The target is a SpoIIAA-like protein, with this sequence: MTFRIIDTGMVTIARNPFYQLRVEETENRLYIIIKGAWDTQQELSHYAGHIKEALAILHPGFSILCDMREMGECSAAVQEIFLNVQRMIMAAGVDQIAEVHTLHNPGSEMAIELAKESKIPLNIFDSPEDALAWLSDLPTQP

The starting nanobody has this sequence: QVQLQESGGGLVQPGGSLRLSCAASGTISSIFEMGWYRQAPGKERELVASIFIGGSTEYAESVEGRFTISRDNVKNTLYLQMNSLKPEDTAMYYCRDDDRESWGQGTQVTVSS

A model of the two together, with the target as the first chain:
């Protein structure tokens, strides 16, 4: 199936059963949707590479909106992939990260513990609308 | 699961207007991307317009400037305003939740003199 899309600043980096990555260039923002639990599947070997592609489009001071509501618990090996990516994001100069979680979800609790280890600037929400509104209201200074 | 139901299609003369609606059974403010697609007889289904949660929109070149996609999170409804309709716009129009790849049943638009 062939689609033609006219996009004035939106770039899709990856779209697969496990995650989506999109960059909104005009807002200098990365959108990440995590879908389900990540075990040892082929698509996970590409995740860090896709993040690297997204970071190449973004500029220091970028923001991230990440949907974690469908994330399940992951193996230690997969958690190391998450940590490596979070360190890449920190090195690229992220300003703020808004994550959308389902309360009392074991996958969400795991993600919070990983964020403590990597020290990403994490802010947690229970709806994408609230998370986006928060990111849009942030002062852009200094 | 969000259930989608399109309405507002019909027969219209060239140059006319229609507004399509897509009623959702659940909250659409939690959906990052929604879109309208169309399929004419003998052709592949194609993207017409999409709208992202932050309000960014994308349009096929063939409809840009004539069609407007919008969403109403209070009414849980996605709209497609179609102006200056042409015979080439004749198709079955589908609403889609692009996050979950869920489709509506479709509504027919026929543009004929």
């Amino acid at each position: 199936m062939t689609f033609r899309i006219i996009d004035t600043g939106m770039v899709t980096i990856a779209r697969n059963p496990f995650y989506q990555l999109r960059v909104e260039e005009t807002e200098n923002r990365l959108y990440i949707i995590i879908k389900g639990a990540w075990d040892t599947q082929q698509e996970l070997s590409h995740y860090a590479g896709h993040i690297k592609e997204a970071l190449a489009i973004l500029h220091p001071g970028f923001s991230i909106l990440c949907d974690m509501r469908e994330m399940g618990e992951c193996s230690a090996a997969v958690q190391e992939i998450f940590l490596n990516v979070q360190r890449m994001i920190m090195a690229a100069g992220v300003d703020q990260i808004a994550e959308v979680h389902t309360l009392h979800n074991p996958g969400s609790e795991m993600a919070i513990e990983l964020a403590k280890e990597s020290k990403i600037p994490l802010n947690i929400f229970d709806s994408p609308e609230d998370a986006l509104a928060w990111l849009s209201d942030l002062p852009t200074q200094p | 699961q969000v259930q989608l139901q399109e309405s507002g299609g019909g027969l219209v003369q060239p140059g006319g207007s229609l507004r399509l609606s897509c009623a959702a059974s659940g909250t659409i403010s939690s959906i990052f991307e929604m879109g309208w697609y169309r399929q004419a007889p003998g052709k592949e289904r194609e993207l017409v317009a999409s709208i992202f949660i932050g309000g960014s929109t994308e349009y096929a070149e063939s409809v840009e400037g004539r069609f407007t996609i919008s969403r109403d999170n209070v009414k849980n409804t996605l709209y497609l305003q179609m102006n200056s309709l042409k015979p080439e716009d004749t198709a079955m129009y589908y609403c889609r939740d692009d996050d979950r790849e869920s489709w509506g049943q479709g509504t027919q638009v026929t543009v004929s003199s």

Every structure and binding outcome here is a computational prediction, and none has been measured.

## Variant 1

We begin with F32L+F52D+G54N, which is predicted to bind far worse than the starting design. Originally, the binder's Phe32 in CDR1 rests against target Ile33, Leu65, Asp67 and Pro128. In CDR2, Phe52 covers target Met10, Arg22 and Tyr31, and Gly54 grazes target Leu132. Losing both rings, one to a charged group, may spoil this packing, but the variant cannot be placed reliably. The starting design remains the current lead.

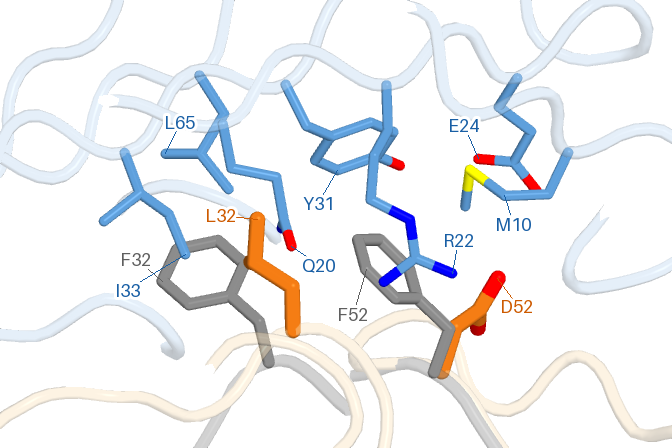
F32L and F52D near target Met10, Arg22, Tyr31 and Ile33, with old side chains gray, new ones orange and target residues blue. Dashes in these pictures mark polar contacts in a single prediction; a bond that most other predictions lack is treated as absent in the text.

## Variant 2

With S29N+I53M, the modelled interaction gets much weaker. In the current lead, Ser29 of CDR1 and Ile53 of CDR2 meet a target helix, the serine at Glu129 and the isoleucine at Pro128 and Leu132. Longer side chains might fit poorly there, though we have no dependable structure to check.

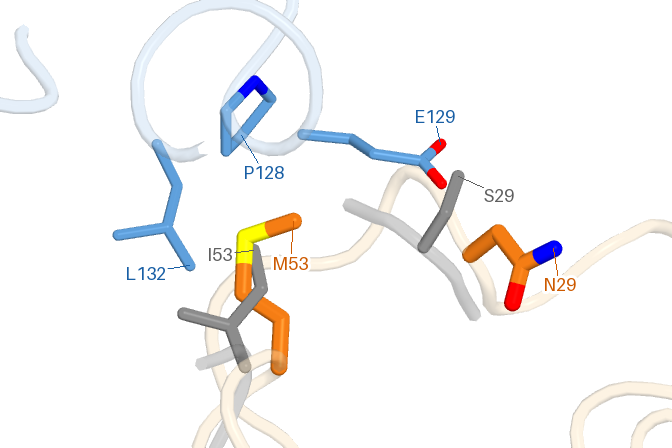
I53M and S29N beside target Pro128, Glu129 and Leu132.

## Variant 3

Next, S29M+F52L+D98E comes out far behind in the prediction. It enlarges the side chain beside target Glu129, removes the ring against target Met10, Arg22 and Tyr31, and lengthens a CDR3 acid that hardly reaches target Arg15. No clear binding arrangement emerges, and we cannot say which mutation is responsible.

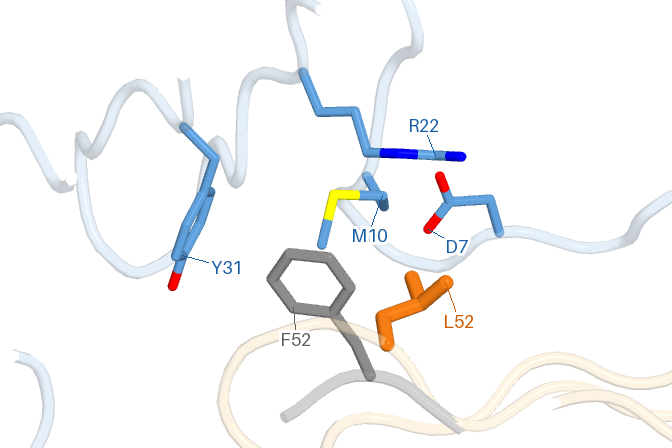
F52L, laid onto the earlier design's pose, near target Met10, Arg22 and Tyr31.

## Variant 4

I53L+D98E is predicted to be harmless, but no improvement. The binder's Leu53 keeps the isoleucine's contacts with target Pro128 and Leu132, as suits a hydrophobic residue of equal size. Its Glu98, one carbon longer than aspartate, now forms a salt bridge with target Arg15, and its Asp99 gains a backbone hydrogen bond to target Lys35. The contacts do not explain why these additions bring no advantage. We keep the starting design.

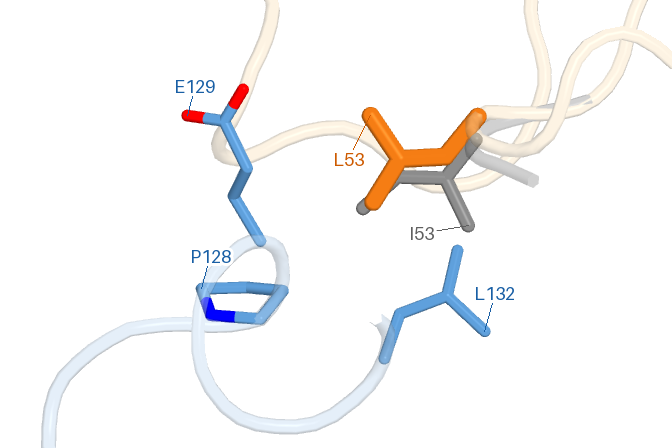
I53L next to target Pro128, Glu129 and Leu132.

## Variant 5

F32L+D98E comes out about level in the prediction. The binder's Glu98 again pairs with target Arg15 and adds a backbone hydrogen bond to Gln20. Meanwhile, the smaller Leu32 holds on to target Ile33 and Pro128 but loses Leu65 and Asp67. A gain and a loss may be cancelling, and neither mutation is kept.

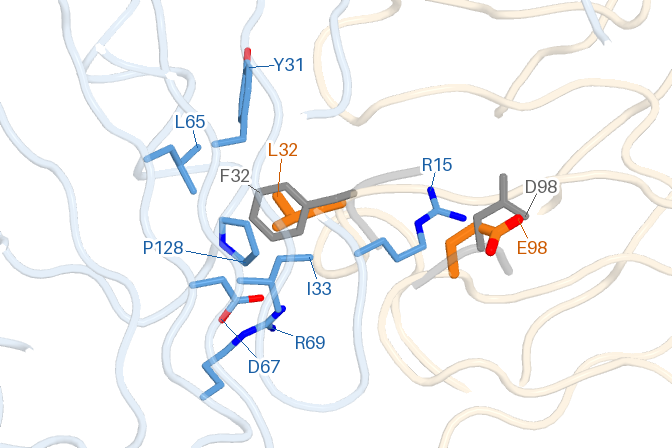
F32L and D98E with target Arg15, Ile33, Leu65, Asp67 and Pro128.

## Variant 6

E33W+I53V+D99Y is predicted to weaken binding. Glu33, in the binder's CDR1, forms a salt bridge with target Arg22 that tryptophan cannot make. Valine offers less surface to target Pro128 and Leu132, and tyrosine adds bulk in CDR3 where Asp99 only brushes target Ile33 and Lys35. The lost charge pair is a plausible cause, but the variant's placement is uncertain.

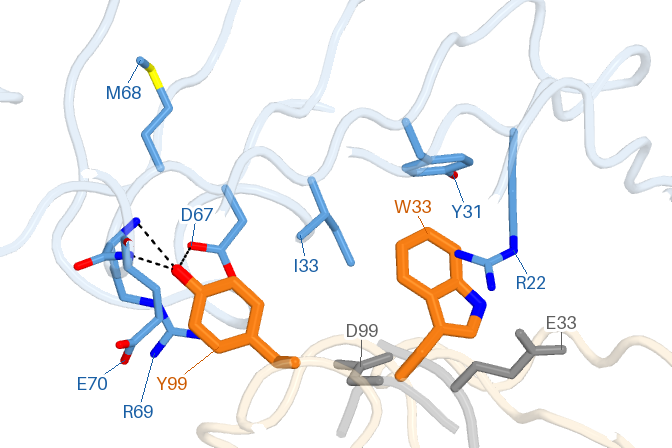
D99Y and E33W among target Arg22, Tyr31, Ile33 and Asp67.

## Variant 7

S30D+G54S+D99S is predicted to strengthen binding. In CDR1, Asp30 retains the backbone hydrogen bond to target Arg69 and adds contact with Pro128. The binder's Ser54 supplies a hydroxyl that glycine lacks and hydrogen-bonds to target Glu24, while nearby Ser56 settles against target Met10. Binder Ser99, like the aspartate before it, makes little contact. The new hydrogen bond may contribute, although no mutation is tested alone. All three go forward in the current lead.

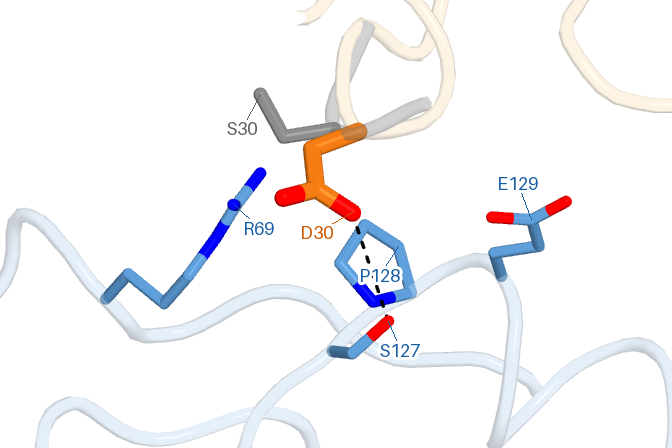
S30D beside target Arg69, Ser127, Pro128 and Glu129.

## Variant 8

On this new background, F32H+R100D is predicted to be harmful. The binder's His32 gains a hydrogen bond to target Asp67 but gives up Leu65. In CDR3, replacing Arg100 removes a positive charge near target Arg69, yet Asp100 merely skims target Pro17, and binder Glu101 loses its salt bridge to target Lys35. The losses seem to outweigh the gains.

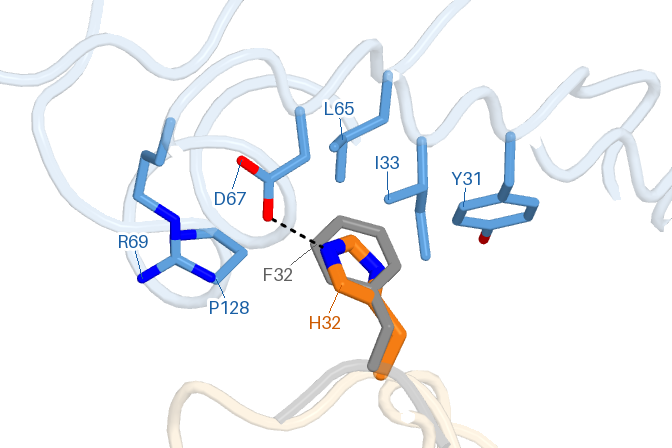
F32H surrounded by target Ile33, Leu65, Asp67 and Pro128.

## Variant 9

S29K+F32K+S99E is predicted to bind much worse, and yields no trustworthy complex. It replaces binder Ser29, which now hydrogen-bonds to target Glu129, and puts an acid at the lightly engaged position 99. Binder Lys32 might seem a good partner for target Asp67, but it would also face Ile33, Leu65 and Pro128, where burying a charge is probably costly.

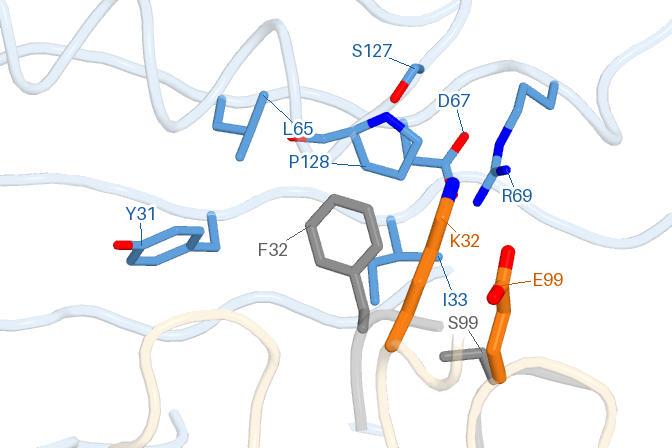
F32K and S99E, superimposed on the earlier design's pose, with target Ile33, Leu65, Asp67 and Pro128.

## Variant 10

F52L+D98E comes out far ahead in the prediction. The binder's Leu52 covers target Met10, Arg22 and Tyr31, just as phenylalanine does. Where Asp98 scarcely meets the target, Glu98 makes a salt bridge to Arg15, a hydrogen bond to Gln20 and a backbone hydrogen bond to Lys35. The nanobody also shifts: its Glu58 gains target Thr12 and Arg15, its Ser54 meets target Tyr31, and its Asp30 and Phe32 leave target Pro128.

Notice that both mutations appear in variant 3, alongside S29M and on the starting background. Their value apparently depends on context, and here it may come from the shifted fit. This becomes the current lead.

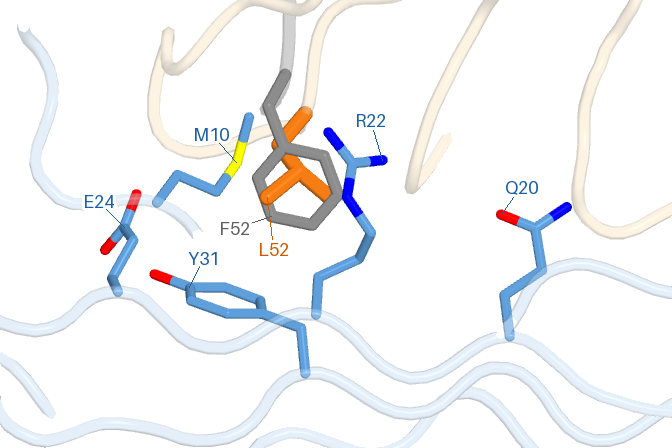
F52L facing target Met10, Arg22 and Tyr31.

## Variant 11

The modelled interaction gets weaker with F32L+Y59W+E98N. Binder Leu32 keeps target Ile33 and Leu65 but loses Tyr31 and Asp67. The neutral Asn98 preserves the backbone bond to target Lys35 without the links to Arg15 and Gln20, and binder Ser99 loses its hydrogen bond to target Asp67. In CDR2, Trp59 reaches target Ile6 and Asp7, whereas tyrosine only grazes Phe3 and Arg4, but that apparently cannot compensate.

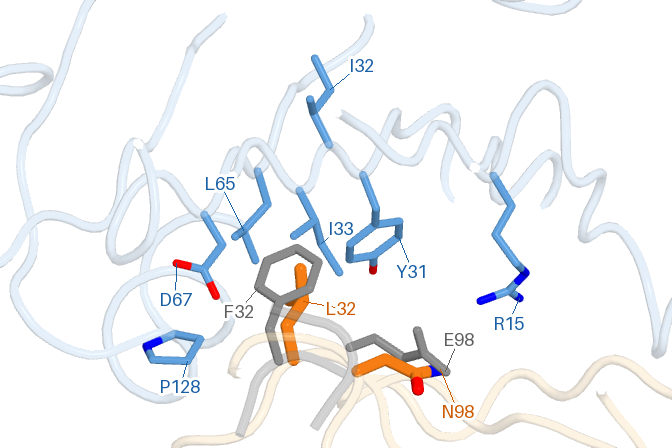
F32L and E98N near target Arg15, Tyr31, Ile33, Leu65 and Asp67.

## Variant 12

E33D+S54P+S99D is predicted to be very harmful. With no reliable model of the variant, we reason from the current lead. Its Glu33 bridges to target Arg15 and Arg22, and aspartate may fall short. Proline removes the Ser54 hydroxyl near target Glu24 and constrains the loop. Finally, Ser99 hydrogen-bonds to target Asp67, which an aspartate would tend to repel.

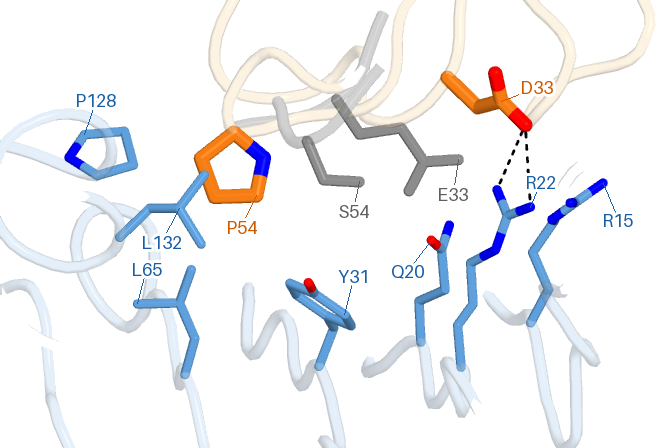
S54P and E33D with target Arg15, Arg22, Tyr31 and Leu132.

## Variant 13

For D30E+I53R, predicted binding is far weaker, and the geometry is unresolved. Binder Asp30 engages target Arg69 through a backbone hydrogen bond, which glutamate could in principle keep. The likelier problem is exchanging Ile53 for a long, charged arginine against the target's nonpolar Pro128 and Leu132.

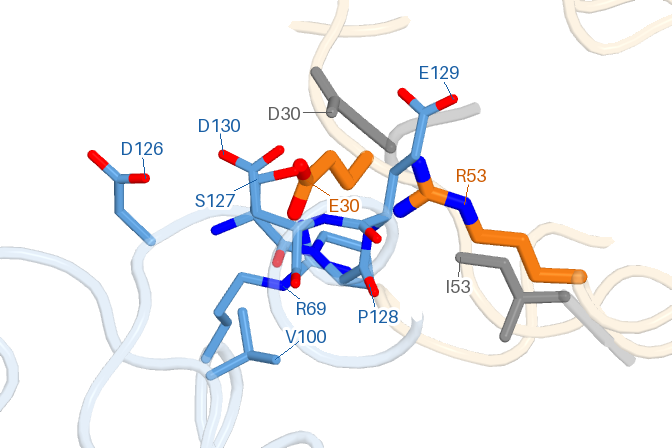
I53R and D30E, laid onto the earlier design's pose, near target Arg69, Pro128 and Glu129.

## Variant 14

F32Y+S50I+R96T falls far behind in the prediction. Removing CDR3's Arg96 should ease repulsion from target Lys35. However, binder Tyr32 brings a hydroxyl to the largely hydrophobic patch around target Ile33 and Leu65, and Ile50 in CDR2 adds nonpolar bulk where serine just brushes target Arg15 and Arg22. Either could interfere, but there is no convincing structure to decide.

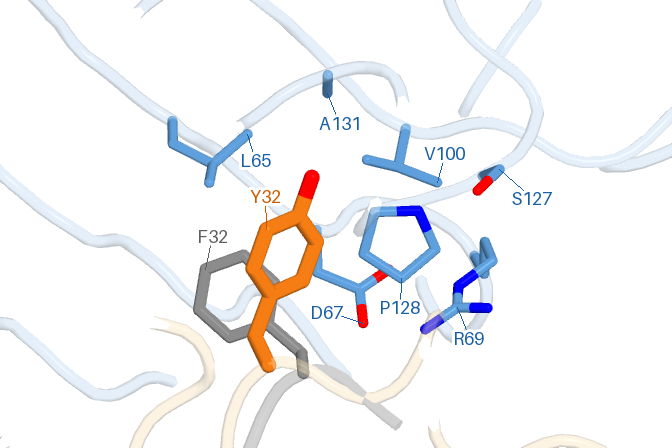
F32Y, overlaid on the earlier design's pose, beside target Leu65, Asp67 and Pro128.

## Variant 15

S50D+E58M+R100K is predicted to bind worse. Binder Asp50 gains salt bridges to target Arg15 and Arg22, but Met58 in CDR2 surrenders the glutamate's bridges to those same arginines and its hydrogen bond to Thr12. Binder Lys100 still touches target Glu70, without the arginine's salt bridge, and binder Glu98 loses target Gln20. Moving the negative charge seems a poor substitute for the existing network.

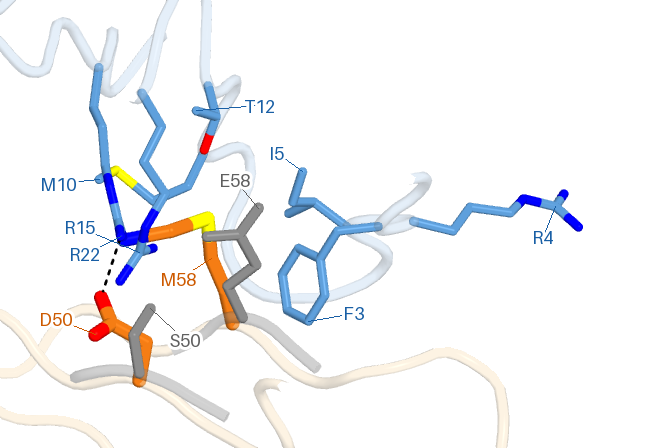
E58M and S50D opposite target Met10, Thr12, Arg15 and Arg22.

## Variant 16

With S56D+E58N+S99G, the modelled interaction gets far weaker. Binder Ser56 hydrogen-bonds to target Glu24, whereas Asp56 sets a like charge beside it, and binder Ser54 loses its bond there too. Asn58 keeps the hydrogen bond to target Thr12 but cannot form salt bridges with Arg15 and Arg22. Gly99 drops the bond to target Asp67. Each mutation removes polar contacts, so all may contribute, and none is kept.

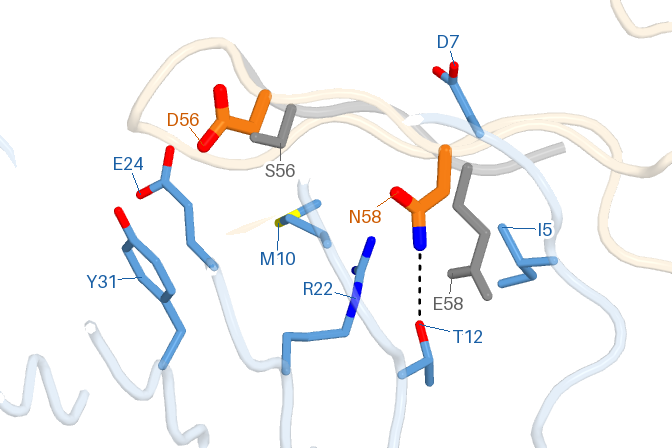
E58N and S56D near target Met10, Thr12, Arg22 and Glu24.

## What this target wants

The best design overall is variant 10, carrying S30D+F52L+G54S+D98E+D99S, and it is predicted to bind far better than the start.

Its sequence is: QVQLQESGGGLVQPGGSLRLSCAASGTISDIFEMGWYRQAPGKERELVASILISGSTEYAESVEGRFTISRDNVKNTLYLQMNSLKPEDTAMYYCRDESRESWGQGTQVTVSS

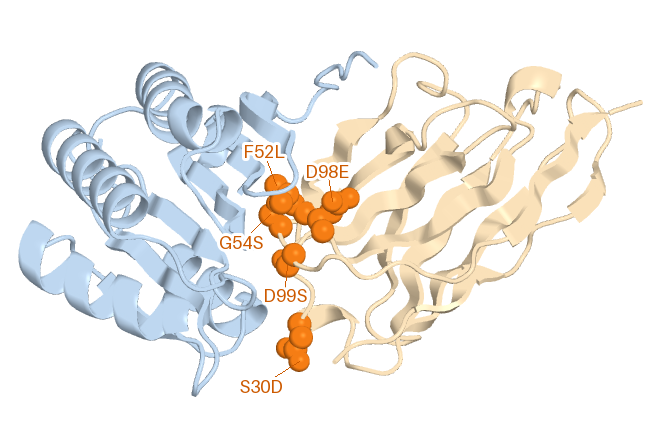
The whole final complex, with the target pale blue, the binder pale orange and side chains that differ from the start as orange spheres.

The predictions favor acids facing the arginines on the target's strands. The binder's Glu33 and Glu58 pair with target Arg15 and Arg22, and its Glu98 joins them at Arg15, with a reach that Asp98 lacks. Opposite the target's acids, they favor small, neutral hydrogen-bond donors: binder Ser54 and Ser56 for Glu24, Ser99 for Asp67, and Ser29 for Glu129.

They also favor hydrophobic side chains at binder positions 32, 52 and 53. Phe32 spans target Tyr31, Ile33, Leu65 and Asp67, Leu52 covers target Met10, Arg22 and Tyr31, and Ile53 meets the target helix at Pro128 and Leu132. Leucine appears tolerable at 53, and in one setting at 32, though it covers less there.

Because the mutations come in groups, these individual preferences remain inferences. With that caution, the predictions favor keeping charged and polar groups out of the hydrophobic positions, avoiding acids beside target Glu24 and Asp67, and neither shortening nor neutralizing the glutamates that reach the target's arginines.